# Refining a minibinder against an EAL domain-containing protein

The target is an EAL domain-containing protein from Promicromonospora soli.

Target sequence: MISSVAVRIESAELTGEELSELLGPSTWHADRDSLVSARRPDGPRRQMTTWIKESSVSSDEISVHVDSLQDVMRAANHARTQGVDITIDLTFMVEAREMGFIVALEVGLLKRLAELGCGLVADVYNSSTD

Starting binder: QINYEDLKKALEEFIKYMIDRYADREEDKEFLEEILKEIEKIEDEEDFKDALEEIAEEFKESGEFWALYFFVKRLLKLLQ

Modelled complex:
Amino acid sequence: MISSVAVRIESAELTGEELSELLGPSTWHADRDSLVSARRPDGPRRQMTTWIKESSVSSDEISVHVDSLQDVMRAANHARTQGVDITIDLTFMVEAREMGFIVALEVGLLKRLAELGCGLVADVYNSSTD
Amino acid sequence: QINYEDLKKALEEFIKYMIDRYADREEDKEFLEEILKEIEKIEDEEDFKDALEEIAEEFKESGEFWALYFFVKRLLKLLQ
């Protein structure tokens, strides 16, 4: 099962607020130099601002999620081509059960991501406790 | 059936796996290593449950460790 599909943007230079001015509101962001965990005041701090916009649709098809996120992805890619130091990834989680799960990435989708300057990160985990 | 020691070991191994995946992000590696050390010191099921509740919130709030968050939430269900 595919879940938590989002655009993830990282920047060494911009804050989450600054990224939001370029891209619209985030689902979540955290600034560079903020604590990785507020519960660990002596703990490590972020080296990069992270800015996340989650897909608002429900689908097992990645292309449907890209359709919902493409305006943000285009705005981010445009900023990057203008010299803003950011990385852009489409991220999602894959819950693999006992029989596994197939994620099919068609050539058209791969071309869309490449044209958007967007990487792809799948976080695959086994939920065998169910 | 399933005892907390087996679940604790499973969590430790998953955290170690995640540390290896994030080797190029020192702050994330350091964060996970701190959590791993805390988990390794636990010798009591109730303390383990308390730790799971705390680290679930940390994983959620960090925005980085969703797989670990969901895994920890499942462990909490198994220990009810």

Every structure and outcome here is inferred by computation, and none has been measured.

## Helices 2 and 3 and their neighbors

How does the starting binder, our first reference, respond to E26N+E27P+E58Y?

Prediction: It ranks far worse, with no reliable bound arrangement. In the reference, binder Glu27 hydrogen-bonds to target Gln47, while binder Glu58 engages target Ser37 and Arg40. Both acids disappear, and proline can disturb a helix, but the replacements cannot be judged separately.

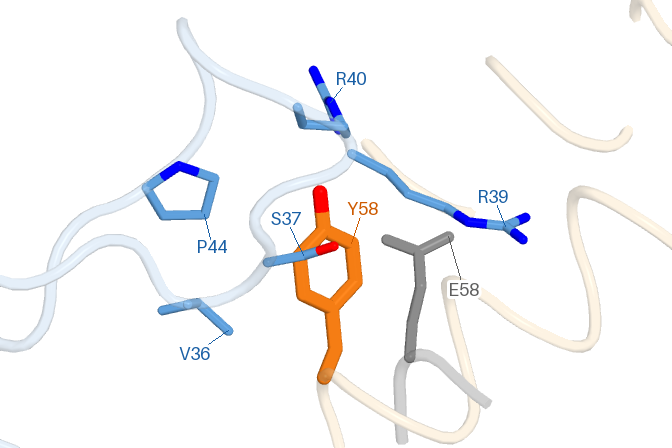
E58Y near target Ser37, Arg39 and Arg40, with the old side chain gray, the new one orange and target residues blue. In every panel, a dashed line is a polar contact in that particular model; a bond that most other predictions lack is treated as absent in the text.

What about R25V+E61Q+F70W?

Prediction: This candidate also ranks far worse and cannot be placed dependably. Binder Arg25 and Glu61 originally form salt bridges with target Glu10 and Arg39, which neutral side chains cannot reproduce. Tryptophan also adds bulk where binder Phe70 meets target Met93.

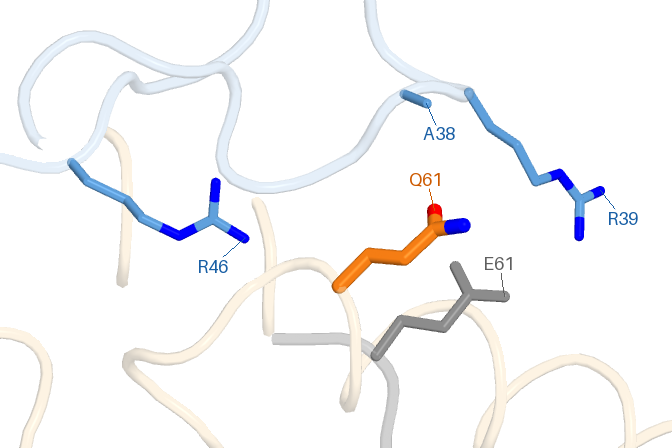
E61Q beside target Ala38, Arg39 and Arg46.

How does E26K+F31Q fare in helix 2?

Prediction: The pair ranks far worse, and its position on the target is uncertain. Binder Glu26 only grazes target Gln47, whereas Phe31 rests against target Val36, Ser37 and Arg40. Losing that ring may matter, as may adding lysine near an arginine-rich loop.

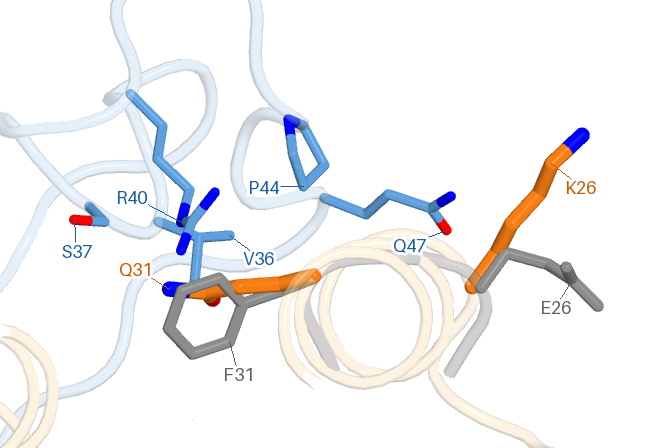
F31Q and E26K overlaid on the earlier design's pose, near target Val36, Arg40 and Gln47.

What follows from E58L+F70Y?

Prediction: A far worse ranking, without a convincing complex. Leucine in helix 3 cannot make binder Glu58's hydrogen bond to target Ser37 or its salt bridge to Arg40. Tyrosine adds a hydroxyl to the helix 4 ring facing target Met93, so either could contribute.

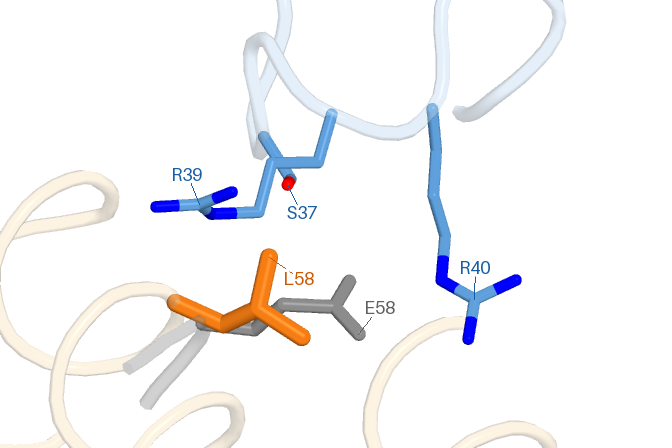
E58L beside target Ser37, Arg39 and Arg40.

What does D28E do on its own?

Prediction: It ranks far worse, and no trustworthy placement emerges. Binder Asp28, in helix 2, merely brushes target Val36, so its contacts do not explain why a slightly longer acid costs so much. The starting binder remains the reference.

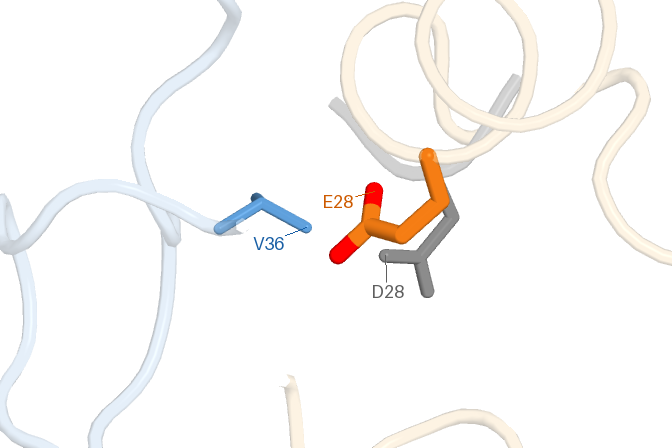
D28E next to target Val36.

Where does E27D+S62V+A67S land?

Prediction: It ranks better and becomes the reference. Binder Asp27 keeps the hydrogen bond to the backbone of target Gln47, although it reaches fewer neighbors than glutamate. Val62, in helix 3, sets a nonpolar side chain against target Val36 and Ser37. In helix 4, Ser67 trades alanine's contact with target Tyr125 for a hydrogen bond to Asp123. Together these seem to outweigh a lost salt bridge between binder Glu54 and target Arg39.

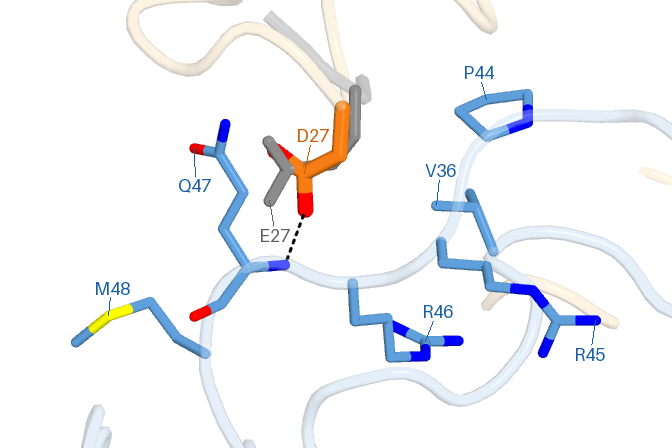
E27D among target Val36, Arg45, Arg46 and Gln47.

And if E38D shortens an acid in helix 2?

Prediction: The candidate ranks better, so Asp38 joins the reference. Both binder acids form a salt bridge with target Arg40, leaving no change in contacts to explain the gain. The shorter side chain may hold its charge in place more easily.

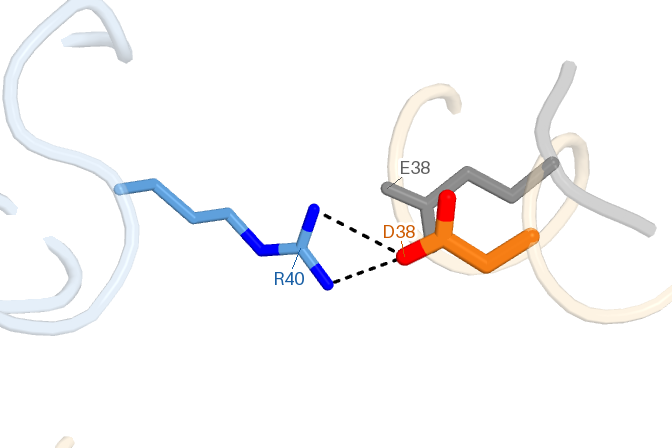
E38D facing target Arg40.

How does this reference take E26G+F31Y?

Prediction: It ranks far worse, with the binding geometry unresolved. Glycine may loosen the start of helix 2, and tyrosine adds a polar group where binder Phe31 lies against target Val36, Ser37 and Arg40. Their effects cannot be separated.

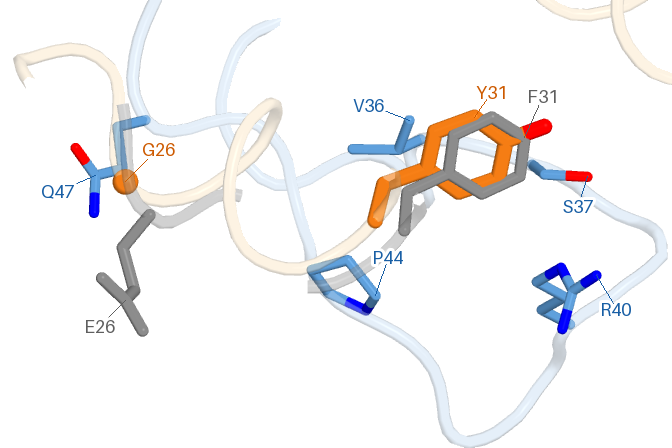
F31Y and E26G near target Val36, Ser37, Arg40 and Gln47.

## Helix 4

What happens with F70Q alone?

Prediction: This replacement ranks far worse. Binder Phe70 lies against target Met93 and Tyr125, while glutamine meets Met93 and Ser4 instead. Binder Glu64 also finds new neighbors but loses its salt bridge to target Arg8. The nonpolar ring plausibly helps seat this side of the binder.

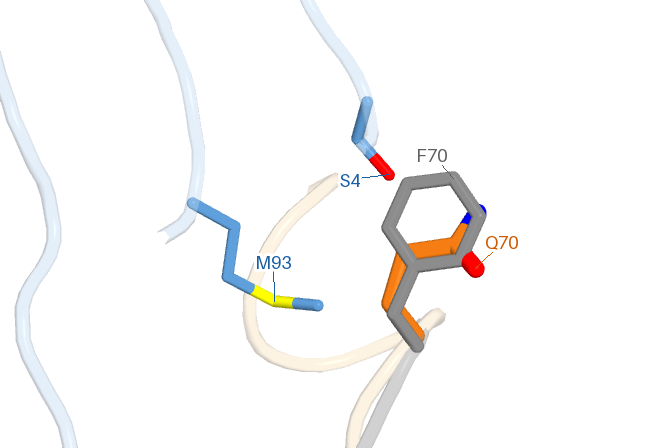
F70Q near target Ser4 and Met93, with the old binder overlaid on the new pose.

What if it comes as part of F31Y+W66G+F70Q?

Prediction: Again the ranking is far worse. Binder Tyr31 and Gln70 keep the same target neighbors as the phenylalanines, but Gly66 gives up nearly all of tryptophan's contact with target Met93. Less aromatic cover there is a plausible cause, though F70Q fares badly even with Trp66 present.

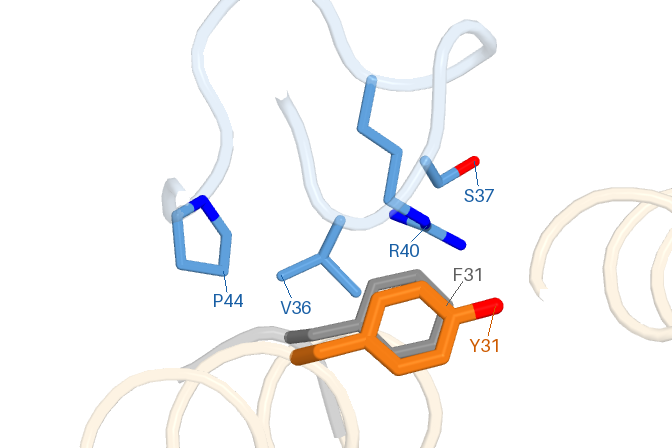
F31Y against target Val36, Ser37, Arg40 and Pro44.

## The face of helix 2

What comes of exchanging two acids with D28M+E34M?

Prediction: The pair ranks better and is carried forward. Binder Met28 settles against target Val36, where aspartate has no lasting contact. Met34 gives up glutamate's salt bridge to target Arg40 but lies along that residue and Gly43. Binder Glu26 and Asp27 also gain backbone hydrogen bonds to target Gln47. Flexible, nonpolar side chains may fit this loop more closely, while binder Asp38 and Glu58 still balance Arg40's charge.

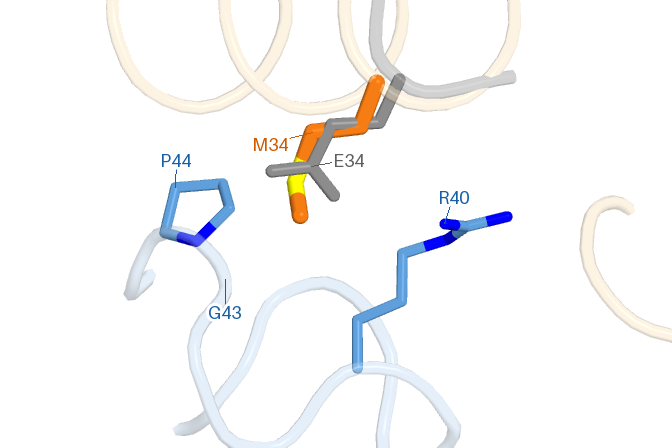
E34M beside target Arg40, Gly43 and Pro44.

## Around the loop between helices 3 and 4

How does G63D compare with the new reference?

Prediction: It ranks worse. Binder Gly63 hardly reaches target Trp28, whereas aspartate contacts Trp28 and Ile52 and forms a salt bridge with Arg8. However, binder Glu58 loses its hold on target Ser37, Met34 leaves target Arg40, and binder Arg25 approaches the similarly charged target Arg46. A side chain here may shift the binder, making local gains costly elsewhere.

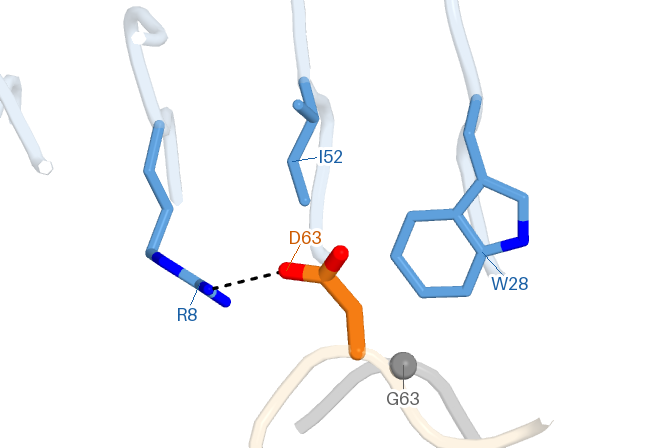
G63D near target Arg8, Trp28 and Ile52.

What is the effect of E64K+S67N+R74K?

Prediction: This set ranks worse too. Binder Glu64 pairs with target Arg8 and Arg46 and hydrogen-bonds to Thr50. Lysine finds target Glu10 instead but brings positive charge near Arg8. Binder Asn67 touches target Asp123 without serine's hydrogen bond, and Lys74 lacks arginine's contact with target Thr129. Any of these losses could matter.

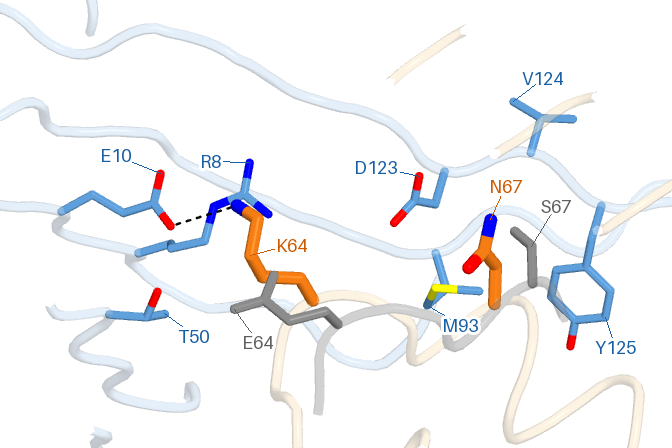
E64K and S67N near target Arg8, Glu10, Thr50 and Asp123.

## Across the contact helices

How does E30K+M34Q+R74I turn out?

Prediction: Far worse is its ranking, and no credible complex forms in the model. The replaced binder residues touch target Pro44 (Glu30), Arg40 and Gly43 (Met34), and Thr129 (Arg74). Lysine near the target's arginines may be unwelcome, but no single cause is established.

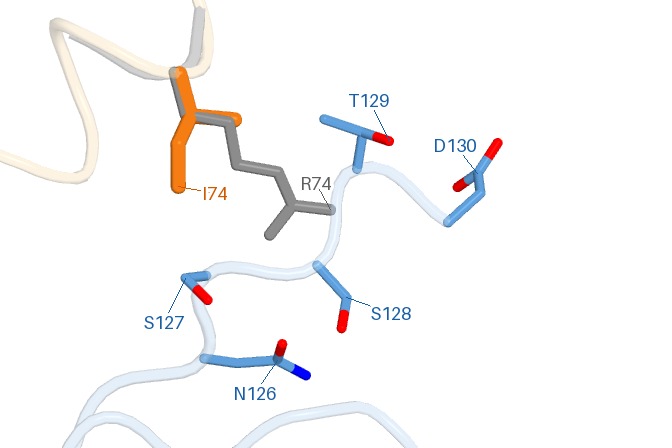
R74I overlaid on the earlier design's pose, near target Ser127, Ser128 and Thr129.

And M28D+D44S+E54D?

Prediction: The candidate ranks worse. Restoring binder Asp28 removes the contact with target Val36, and binder Asp27 loses a backbone hydrogen bond to target Gln47. Binder position 44 stays clear of the target, and position 54 only skims Arg39 either way. This supports a role for Met28 without isolating it.

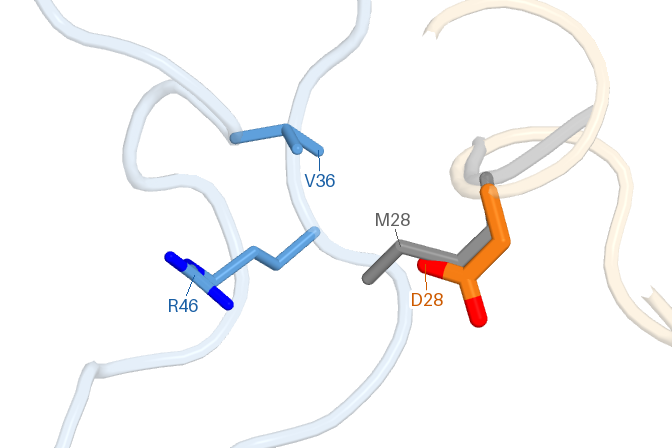
M28D near target Val36 and Arg46.

Where does E57A+E61M+E64D stand?

Prediction: It ranks worse than the reference. Binder Met61 touches target Ala38 and Arg39 but forfeits glutamate's salt bridge to Arg39. Asp64 keeps its salt bridges yet loses the hydrogen bond to target Thr50, while position 57 remains peripheral. A new backbone hydrogen bond between binder Glu54 and target Arg39 apparently does not compensate.

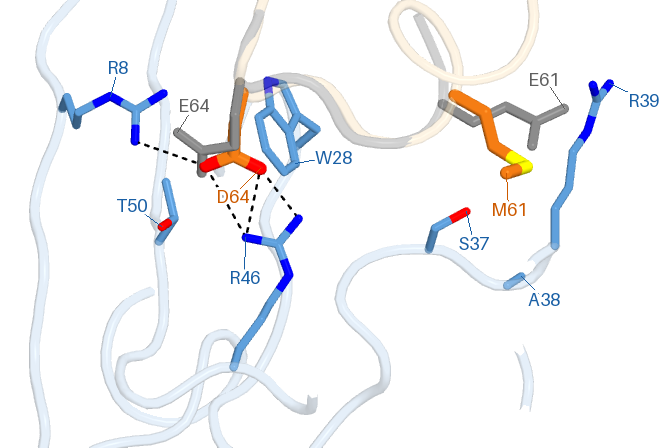
E64D and E61M near target Arg8, Arg39, Arg46 and Thr50.

What do two tyrosines, E57Y+F70Y, bring?

Prediction: They bring a worse ranking. Binder Tyr57 leans on target Arg39, and Tyr70 retains phenylalanine's contacts with target Met93 and Tyr125. Yet binder Glu61 and Glu64 lose their salt bridges to target Arg39 and Arg46, respectively, suggesting that the added bulk disturbs the charge pairing.

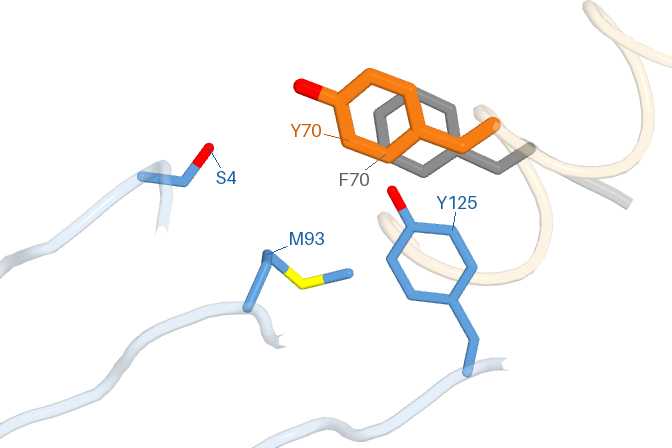
F70Y beside target Ser4, Met93 and Tyr125.

How about E54I+G63L+F70D?

Prediction: This combination ranks worse. Binder Ile54 makes no lasting contact, and Asp70 loses target Met93 while scarcely reaching Tyr125. Leu63 meets target Trp28 and Ile52, but, as with Asp63, binder Glu58 loses contact with target Ser37 and binder Arg25 nears target Arg46. The recurrence hints that glycine suits position 63.

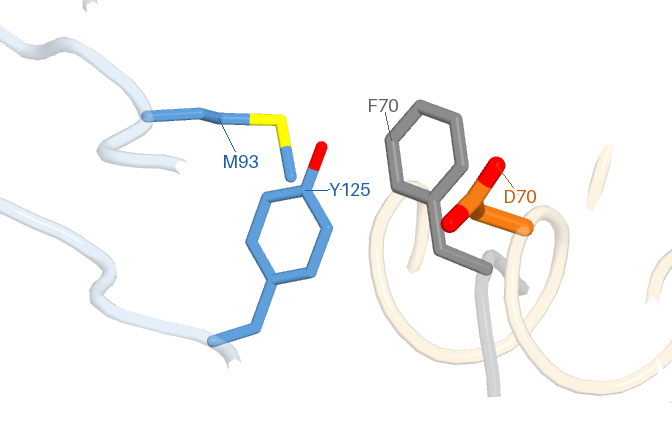
F70D near target Met93 and Tyr125.

What does D27M do at the start of helix 2?

Prediction: Alone, it ranks far worse. Binder Asp27 lies against target Arg46 and hydrogen-bonds with Gln47, whereas methionine touches only Pro44. Binder Glu26 also loses its bond to target Gln47, and Arg25 leaves target Met48. Methionine cannot replace the acid's hydrogen bonding, which probably secures this end of the helix.

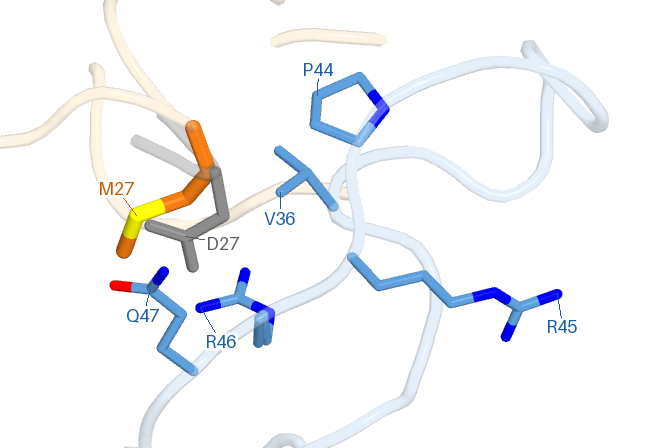
D27M among target Val36, Pro44, Arg46 and Gln47.

## What this target wants

The best design carries E27D+D28M+E34M+E38D+S62V+A67S and is predicted to rank far better than the start, with a confidently modelled interface.

Final binder: QINYEDLKKALEEFIKYMIDRYADREDMKEFLEMILKDIEKIEDEEDFKDALEEIAEEFKEVGEFWSLYFFVKRLLKLLQ

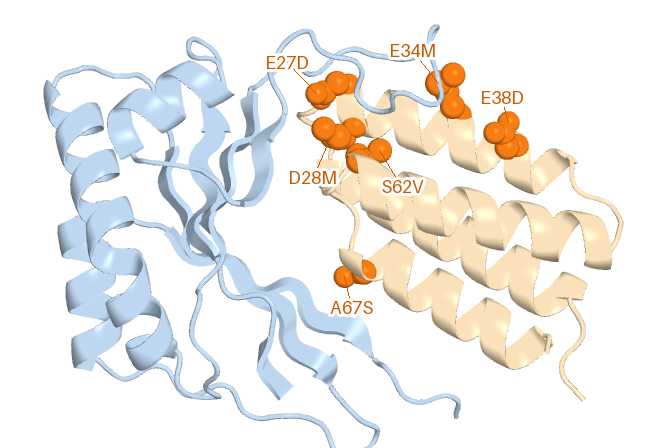
The whole final complex, with the target pale blue, the binder pale orange and side chains that differ from the start shown as orange spheres.

The predictions favor acids facing the target's arginine-rich surface: binder Asp38 and Glu58 for Arg40, Glu61 for Arg39, and Glu64 for Arg8 and Arg46. Binder Asp27 appears especially important for hydrogen bonding to the backbone of target Gln47.

Between these charges, they favor nonpolar side chains, with binder Met28, Phe31 and Val62 around target Val36, and Met34 along target Arg40. On helix 4, the preferred design sets Trp66 and Phe70 against target Met93, while the small, polar Ser67 bonds to target Asp123.

The clearest things to avoid, each tested alone, are binder Met27, Gln70, Asp63 and, in the starting design, Glu28. Candidates that replace binder Phe31 or Glu58, or put lysine near the target's arginines, also rank worse, though always with other replacements present. In these predictions, a new contact is a poor bargain when it unsettles the existing ones.